Redesigning a 63-residue minibinder for the MXAN-0049 domain protein, step by step

The target is the Immunity MXAN-0049 protein domain-containing protein from Enterobacteriaceae; the chain used may be one domain of it.

Target sequence: MYMWSIPEQYPNKHIGGYQYDIVSYFLFNRSIHVEKMNIHPVINYKADLNILNKYDCLPNNSLIPVINERLKIFLEAHSNNNVEFYKVDIHANDGLLKDFYILNVITKLPLINLRNSICEYIPNTEKAIMGFKKVSFIKNPPGDFSIARCSEYLSYLMLSDELVVKMKKEKFKGVAYSKITETSSS

Starting binder sequence: MDKKIMQQIYEDTVEFLKENGISTDDKIMFFDAQKDKDGKIHILVVVDGIHLEVSEDGDVKFL

Here is the predicted structure of the unmutated complex.
Amino acid sequence: MYMWSIPEQYPNKHIGGYQYDIVSYFLFNRSIHVEKMNIHPVINYKADLNILNKYDCLPNNSLIPVINERLKIFLEAHSNNNVEFYKVDIHANDGLLKDFYILNVITKLPLINLRNSICEYIPNTEKAIMGFKKVSFIKNPPGDFSIARCSEYLSYLMLSDELVVKMKKEKFKGVAYSKITETSSS
Amino acid sequence: MDKKIMQQIYEDTVEFLKENGISTDDKIMFFDAQKDKDGKIHILVVVDGIHLEVSEDGDVKFL
């Protein structure tokens, strides 16, 4: 399994600013269908259109994937109906960027090996998990999964080995695939 | 992340769950804090399939 990640070489100055007050990005990281909205999310980039148009994915501070038409069509074909897409208003320095979408992954799976992970807790609690000092994943995910969020920690967007092989062939820009640590379930 | 803010968010979350008759026996997941335009922290909380947005000023709402 791989984690959907921001490329290490992606320029920090080109990371978008998600406008939380218009449409909360928390709608898009719950792995739940989102009804069509009359108001679009807004993301601001301190970059020109010609720079932003070089990417298939545009990283932003919400960590919600924002993808172009090419990557959208690819995921429609290869994600086993586990994805939805929503219009987003992207503001560049010199205009509005067209034909980009928020990716909502509507499938969640128990992919984290909690027994072999080191959880980070809110002080003086044993059940208020706020992250991981060390995260480990299960070795044998469901054979039909392609893309899913972790039900144990929804911020983690996971990809099957098969899907990552296909994505690497397409040479998508603005996304990286981080190999994760796998351990036996117990 | 400020430990005092996280402890307050936890307490406000537990109080809200109790006021709404929701069990606190399950593990509660607190995702990384995000700031709005005013610098106020918001966090996604998940417990037993229930999704909450909790702010550092004590606002709690269902998502």

The structures here are computed, and every effect on binding comes from a structure prediction model's scoring of the interface, not from an experiment.

In the starting design, the binder's helix 1 sets Met6 and Tyr10 against the target's Ile122, with Tyr10 also reaching Thr125 and Ala128. Binder strand 1 runs alongside the target: Phe30 covers Ile122, Ala128 and Met130 and pairs backbone to backbone with Ile129, while Phe31 meets Tyr153 and Leu154. Further along, binder residues Gln34, His42 and Glu53 each hydrogen-bond to a target tyrosine (Tyr25 for the first, Tyr20 for the others), and Leu44, His51 and Leu63 lie on Arg30. Each step below mutates the working design, meaning the best binder so far.

1. In strand 1 and the C-terminal loop of the binder, what does Phe31→Val + Leu63→Met do?
Result: the pair is predicted to be harmless, with affinity about unchanged, and the working design stays as it was. Phe31 covers the target's Tyr153 and Leu154; Val31 keeps Leu154 and touches Ser155. Met63 stays on Phe26 but trades its packing on Arg30 for a backbone hydrogen bond there. Probably the smaller Val31 still offers enough greasy surface.

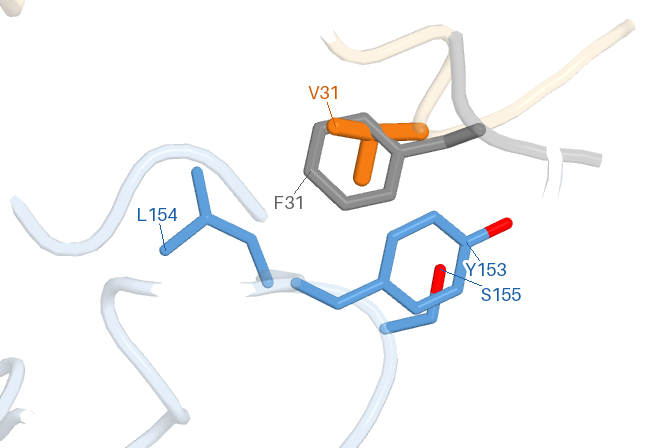
Close-up of Phe31→Val, with the old side chain in gray, the new one in orange and the target's Tyr153, Leu154 and Ser155 in blue. Only one of the repeated predictions is pictured each time, with dashes for its possible hydrogen bonds; the text counts only contacts that most of the models share.

2. In the loop after strand 1, what follows from reversing a charge with Lys37→Glu?
Result: predicted affinity barely moves, so the mutation counts as harmless and is not carried forward. Lys37 lies against the target's Asp21, an opposite charge. Glu37 gives that up and only grazes Gln19. The likely reason for so small an effect is that this edge contact contributes little.

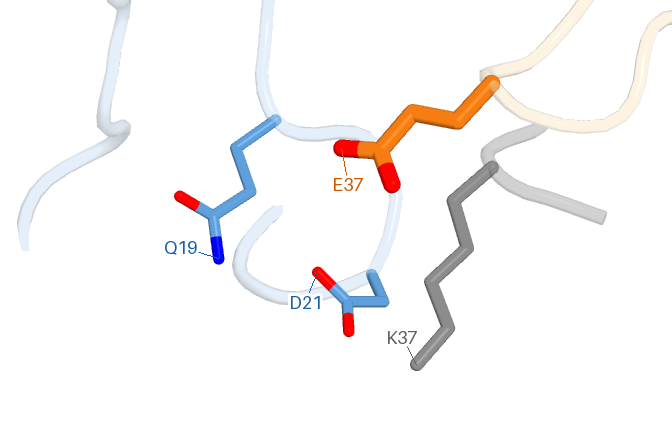
Close-up of Lys37→Glu beside the target's Gln19 and Asp21.

3. Two histidines change together, in strands 2 and 3: His42→Trp + His51→Asp. Is the binder better for it?
Result: no, the pair is predicted to be harmful, and the working design is kept. His42 hydrogen-bonds to the target's Tyr20, and His51 rests on Arg30; neither replacement is placed with confidence. An acid near Arg30 is sensible by charge, so the bulky Trp42 may be the problem, but the two are not separated.

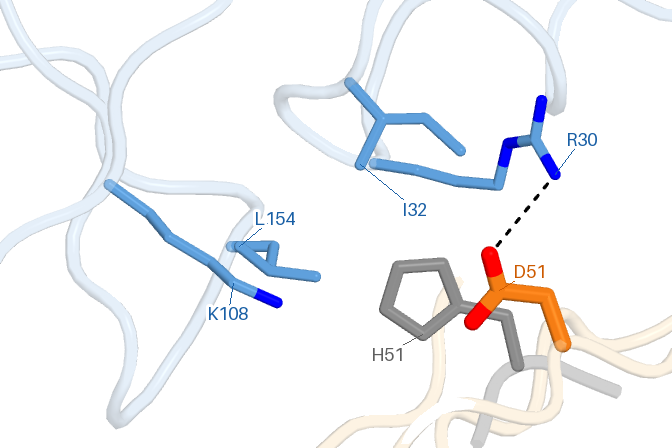
Close-up of His51→Asp near the target's Arg30, Ile32, Lys108 and Leu154.

4. How does the binder respond to Tyr10→Asn + Lys27→Asp, one mutation in helix 1 and one in the loop before strand 1?
Result: predicted affinity decreases, and the working design does not change. Tyr10 covers the target's Ile122, Thr125 and Ala128, while Lys27 packs on Lys127 and Ile129. The model finds no confident position for either new residue. A plausible reason is that small, polar Asn10 cannot replace an aromatic ring on a largely greasy patch.

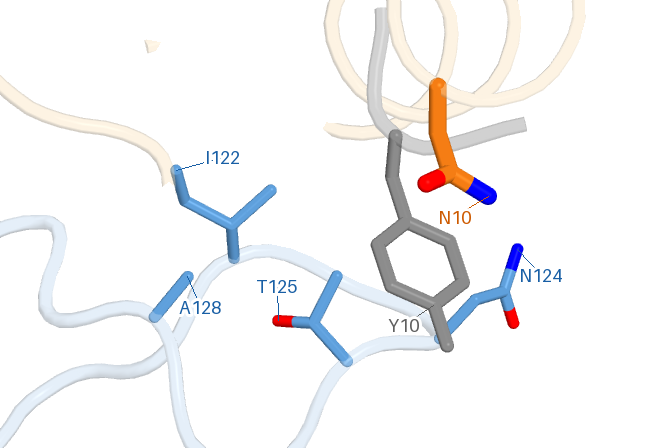
Close-up of Tyr10→Asn by the target's Ile122, Asn124, Thr125 and Ala128.

5. Does a longer, more flexible side chain help in strand 2, through Ile43→Met?
Result: it makes next to no difference; the mutation is predicted to be harmless and the working design stands. Ile43 only skims the target's Phe26, and Met43 has no reliably modelled contact. With so little contact at the outset, there is presumably little to lose.

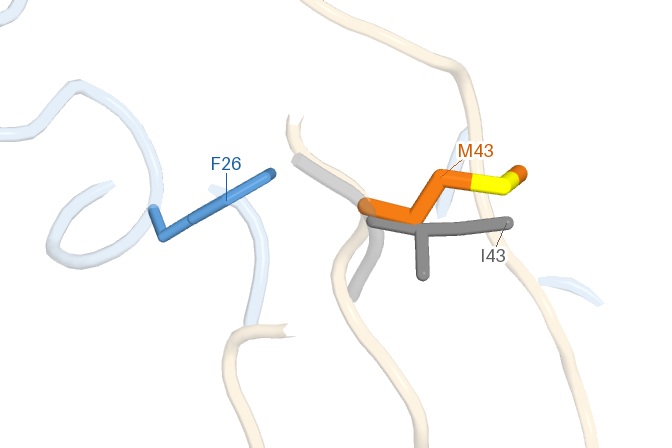
Close-up of Ile43→Met near the target's Phe26.

6. Three strands are altered at once by Gln34→Arg + Leu44→Met + Glu53→Trp. What is the combined effect?
Result: the trio is predicted to be harmful and is dropped. It replaces Gln34, hydrogen-bonded to the target's Tyr25; Leu44, packed on Phe26 and Arg30; and Glu53, hydrogen-bonded to Tyr20. None of the new side chains settles confidently. Losing those polar partners may matter, but the step cannot say which mutation does the damage.

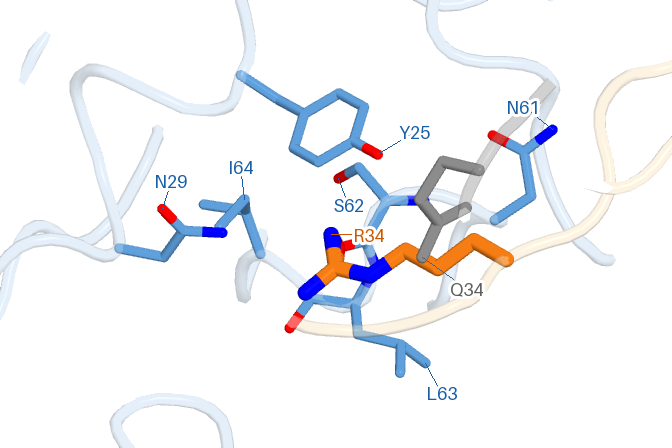
Close-up of Gln34→Arg, with the target's Tyr25, Asn29, Asn61, Ser62, Leu63 and Ile64.

7. Can two conservative changes, Thr24→Asn in a loop + Leu44→Ile in strand 2, be absorbed?
Result: apparently not, since predicted affinity decreases and the working design remains. Thr24 bonds through its backbone to the target's Lys127, and Leu44 packs on Phe26 and Arg30. Neither replacement has a trustworthy pose. Ile44 is as greasy as Leu44, so any fault there would lie in shape, not polarity.

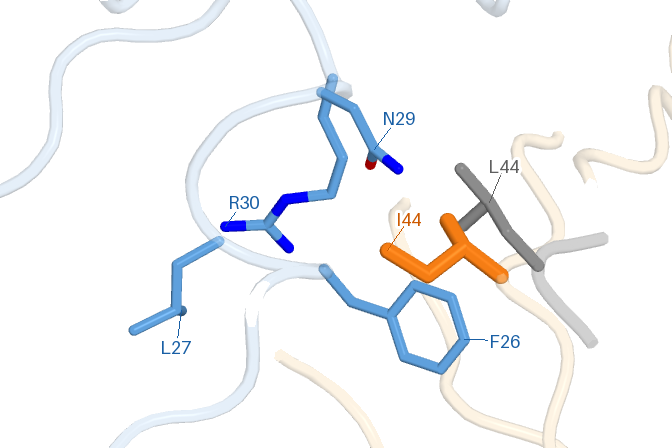
Close-up of Leu44→Ile near the target's Phe26, Leu27, Asn29 and Arg30.

8. In strand 1, what comes of adding a hydroxyl at one position and trimming another, with Phe31→Tyr + Gln34→Ala?
Result: the pair is predicted to be strongly helpful and becomes the working design. Tyr31 keeps the target's Tyr153 and Leu154, adds Ser155, and hydrogen-bonds to the backbone of Asn29. Ala34 gives up the hydrogen bond to Tyr25 yet packs on Tyr20, Tyr25 and Phe26. A small greasy residue probably suits that aromatic cluster, though credit is shared.

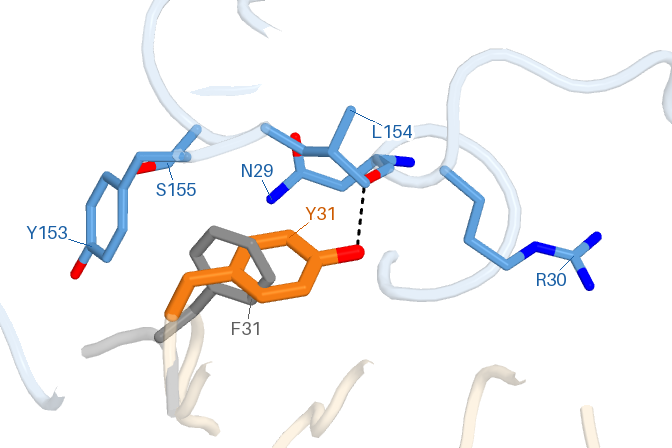
Close-up of Phe31→Tyr among the target's Asn29, Arg30, Tyr153, Leu154 and Ser155.

9. What happens with Gln7→Met + Phe30→Gln + Glu53→Ile, spread over helix 1, strand 1 and strand 3?
Result: the combination is predicted to be harmful, and the working design is retained. Gln30 gains hydrogen bonds to the target backbone at Ser151, Glu152 and Leu154, but Phe30's cover of Ile122, Ala128 and Met130 disappears. Met7 packs on Pro123; Ile53 keeps Phe26 but loses the bond to Tyr20. Greasy cover likely outweighs the new polar bonds.

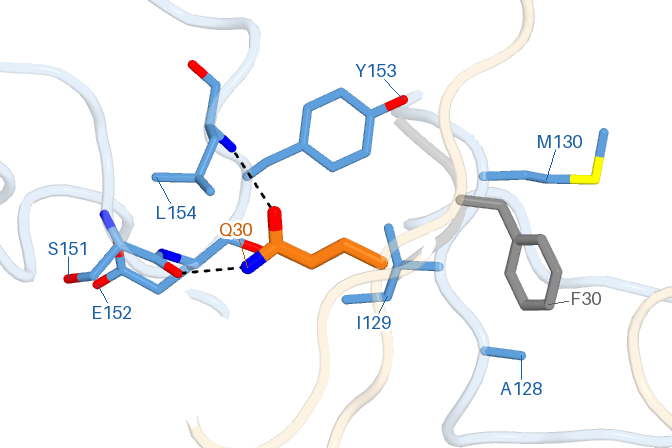
Close-up of Phe30→Gln with the target's Ala128, Ile129, Met130, Ser151, Glu152, Tyr153 and Leu154.

10. Is Tyr10→Ile + Phe30→Trp + Lys37→Tyr, which keeps position 30 aromatic, any kinder to the interface?
Result: far from it; a large drop in affinity is predicted, and the working design holds. Tyr10 and Phe30 both cover the target's Ile122 and Ala128, and Lys37 sits by Asp21. No replacement is confidently placed. Ile10 lacks a ring and Trp30 is larger than Phe, so poor fit is a reasonable guess.

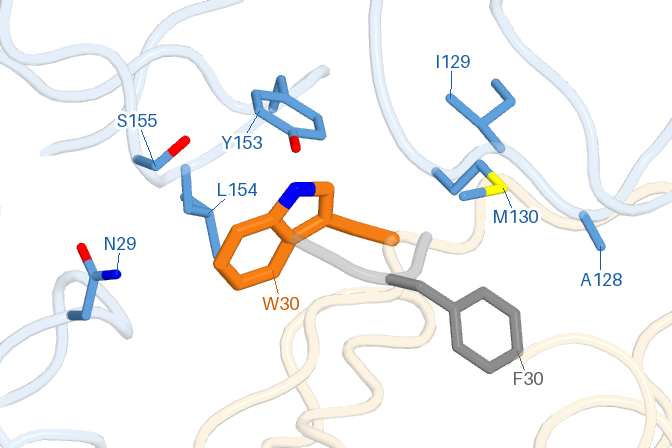
Close-up of Phe30→Trp, the variant laid onto the earlier design's pose, with the target's Asn29, Ala128, Ile129, Met130, Tyr153, Leu154 and Ser155.

11. What do Tyr10→Leu + Ala33→Leu + Ile43→Pro do, touching helix 1 and two strands?
Result: they are predicted to be severely harmful together, so nothing is carried forward. Tyr10 loses its ring over the target's Ile122, Thr125 and Ala128, and Ala33 has a backbone hydrogen bond to Tyr25. The new residues have no dependable pose. Proline, which lacks a backbone N-H, may well disturb strand 2, but the blame cannot be divided.

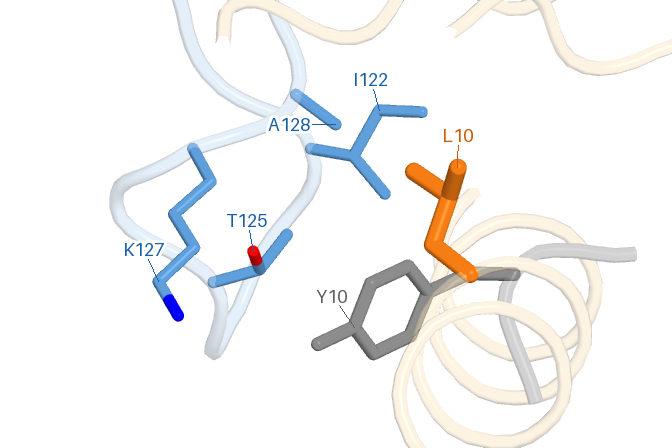
Close-up of Tyr10→Leu by the target's Ile122, Thr125, Lys127 and Ala128.

12. Strand 1 is changed twice by Tyr31→His + Asp36→Leu. Does the binder gain?
Result: it loses heavily, with a much lower predicted affinity, and the working design is unchanged. Tyr31 packs on the target's Tyr153, Leu154 and Ser155 and bonds to the backbone of Asn29; Asp36 lies near Asp21, a like charge. Leu36 removes that repulsion, so charge does not explain the loss. The contacts leave the cause open.

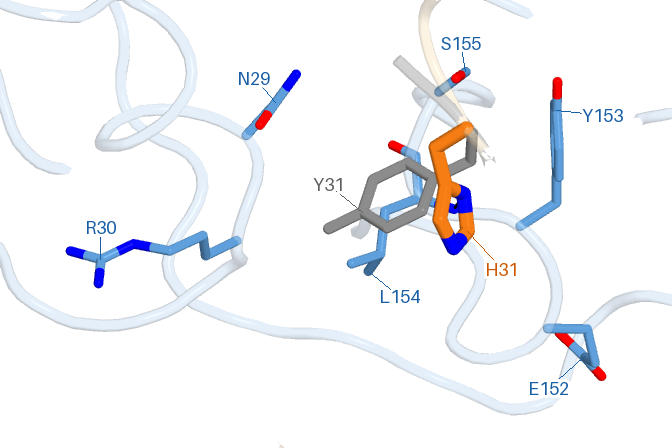
Close-up of Tyr31→His near the target's Asn29, Arg30, Glu152, Tyr153, Leu154 and Ser155.

13. How does Met6→Asn in helix 1 + His51→Glu in strand 3 fare?
Result: the pair is predicted to be very harmful and is rejected. Met6 packs on the target's Ile122 and His51 on Arg30; both new side chains lack a confident position. Polar Asn6 is a poor match for Ile122, which may explain the loss, though this step does not isolate it.

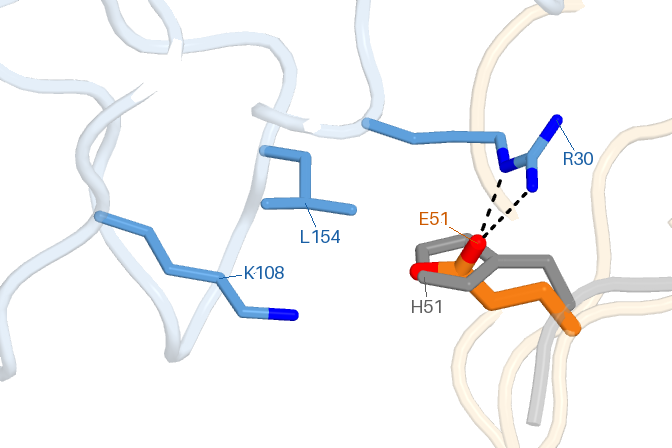
Close-up of His51→Glu by the target's Arg30, Lys108 and Leu154.

14. What if two tyrosines are introduced, by Lys27→Tyr in the loop + His42→Tyr in strand 2?
Result: predicted affinity increases, and the double mutant is the new working design. Tyr27 packs on the target's Lys127 and Ile129 just as Lys27 does, and Tyr42 keeps Tyr20 and Phe26. Since the partners are the same, the contacts explain little; broader aromatic surfaces are one possible reason.

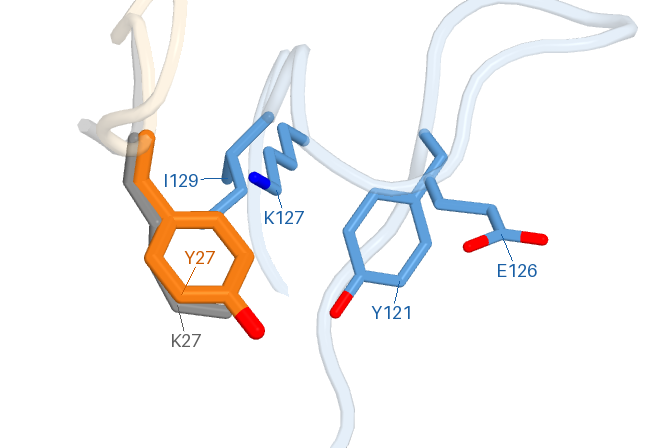
Close-up of Lys27→Tyr with the target's Tyr121, Glu126, Lys127 and Ile129.

15. Two greasy side chains are reshaped by Ile28→Ala + Leu44→Ile. Is this tolerated?
Result: no, a large loss of affinity is predicted, and the working design stays put. Ile28 pairs through its backbone with the target's Lys127 and Ile129, and Leu44 packs on Phe26. Neither new residue is modelled with confidence. Alanine can still make backbone bonds, so the listed contacts do not settle the cause.

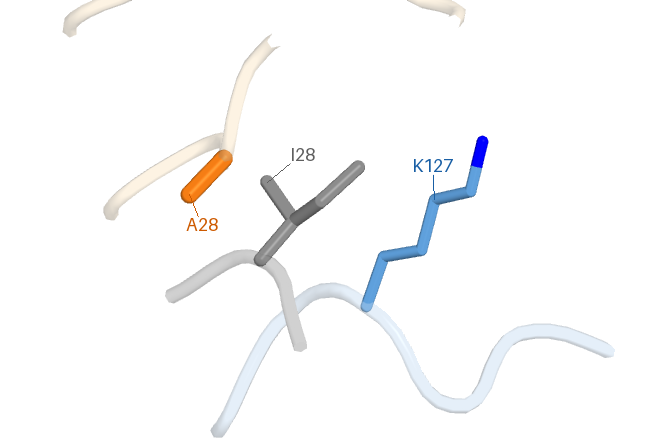
Close-up of Ile28→Ala beside the target's Lys127.

16. What does His51→Glu do in strand 3 when it is the only mutation?
Result: it is predicted to be helpful, and the working design now carries Glu51. His51 packs on the target's Arg30 and Ile32; Glu51 stays on Arg30 and forms a salt bridge with it. Opposite charges offer a natural explanation, and here the gain belongs to one mutation. Step 13's loss therefore points towards Asn6, although the backgrounds differ.

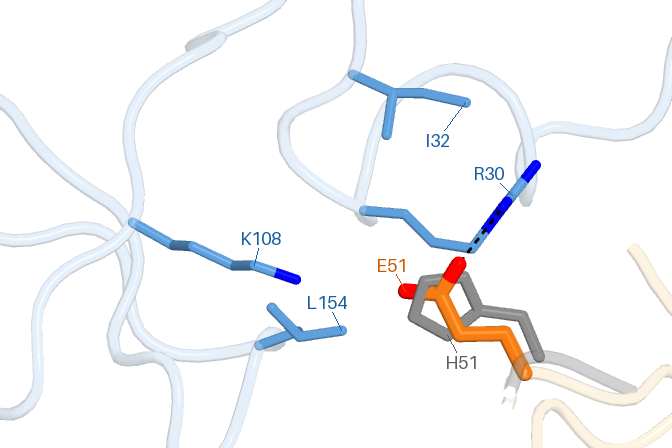
Close-up of His51→Glu among the target's Arg30, Ile32, Lys108 and Leu154.

17. Finally for this interface, what is the effect of Tyr31→Phe + Lys37→Glu + Ile43→Ala?
Result: the trio is predicted to be helpful and is adopted. The binder shifts on the target: Phe31 leaves Tyr153 and Leu154 for Ile122 and Ala128, and pairs backbone to backbone with Ile129. Glu37 packs on Gln19, Ala43 still only skims Phe26, and Tyr27 loses its contacts. A ring without a hydroxyl probably suits the greasy patch, but no single mutation earns the credit.

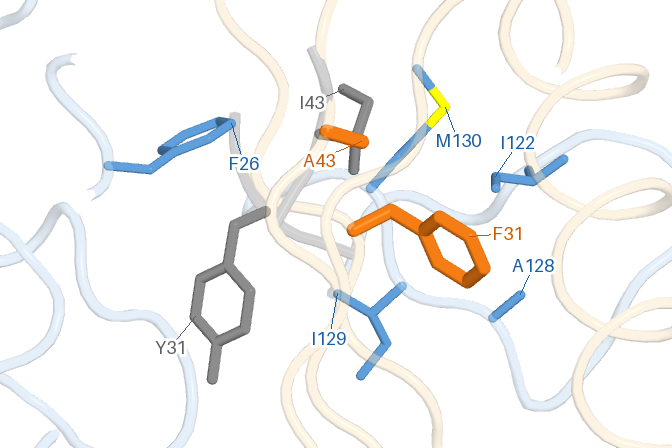
Close-up of Tyr31→Phe and Ile43→Ala, the old binder laid onto the new pose, with the target's Phe26, Ile122, Ala128, Ile129 and Met130.

The best design overall is the one from step 17, with a predicted affinity far above the start. It differs by Lys27→Tyr, Gln34→Ala, Lys37→Glu, His42→Tyr, Ile43→Ala and His51→Glu; position 31 is Phe again.

Final binder sequence: MDKKIMQQIYEDTVEFLKENGISTDDYIMFFDAAKDEDGKIYALVVVDGIELEVSEDGDVKFL

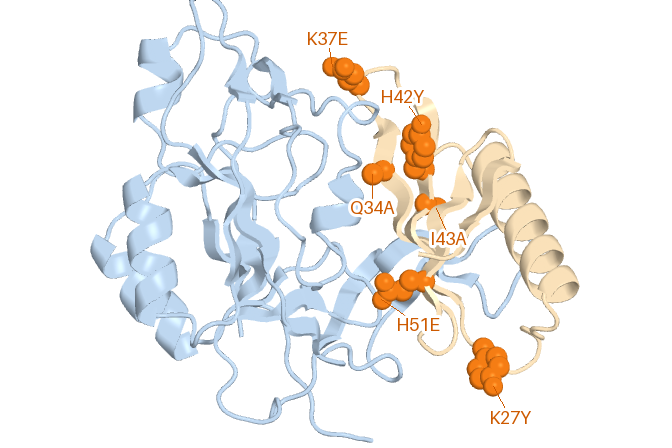
The whole final complex, target in pale blue and binder in pale orange, with the side chains that differ from the start as orange spheres.

What does this target want from a binder? The predictions favor greasy cover over Ile122, Ala128 and Ile129, supplied by Met6, Tyr10, Phe30 and Phe31, with strand 1 pairing along Lys127 and Ile129. Asn, Ile and Leu at position 10, and Gln and Trp at position 30, appear only in losing combinations. Position 31 is more forgiving: Phe and Tyr both serve, and Val is neutral alongside Met63.

Around Tyr20, Tyr25 and Phe26, they favor small Ala34, aromatic Tyr42, Leu44 and the hydrogen-bonding Glu53. Met or Ile at 44 and Trp or Ile at 53 occur only in harmful groups, so caution is wise, though none is tested alone. Near Arg30 and Lys108, an acid at position 51 is the clearest lesson: Glu51 helps by itself and, in the final model, bridges both. Positions 37 and 43 are lightly used and accept some change, but Tyr37 and Pro43 each sit in a badly losing group. Above all, avoid putting polar side chains against the greasy patch, even where they find new hydrogen bonds.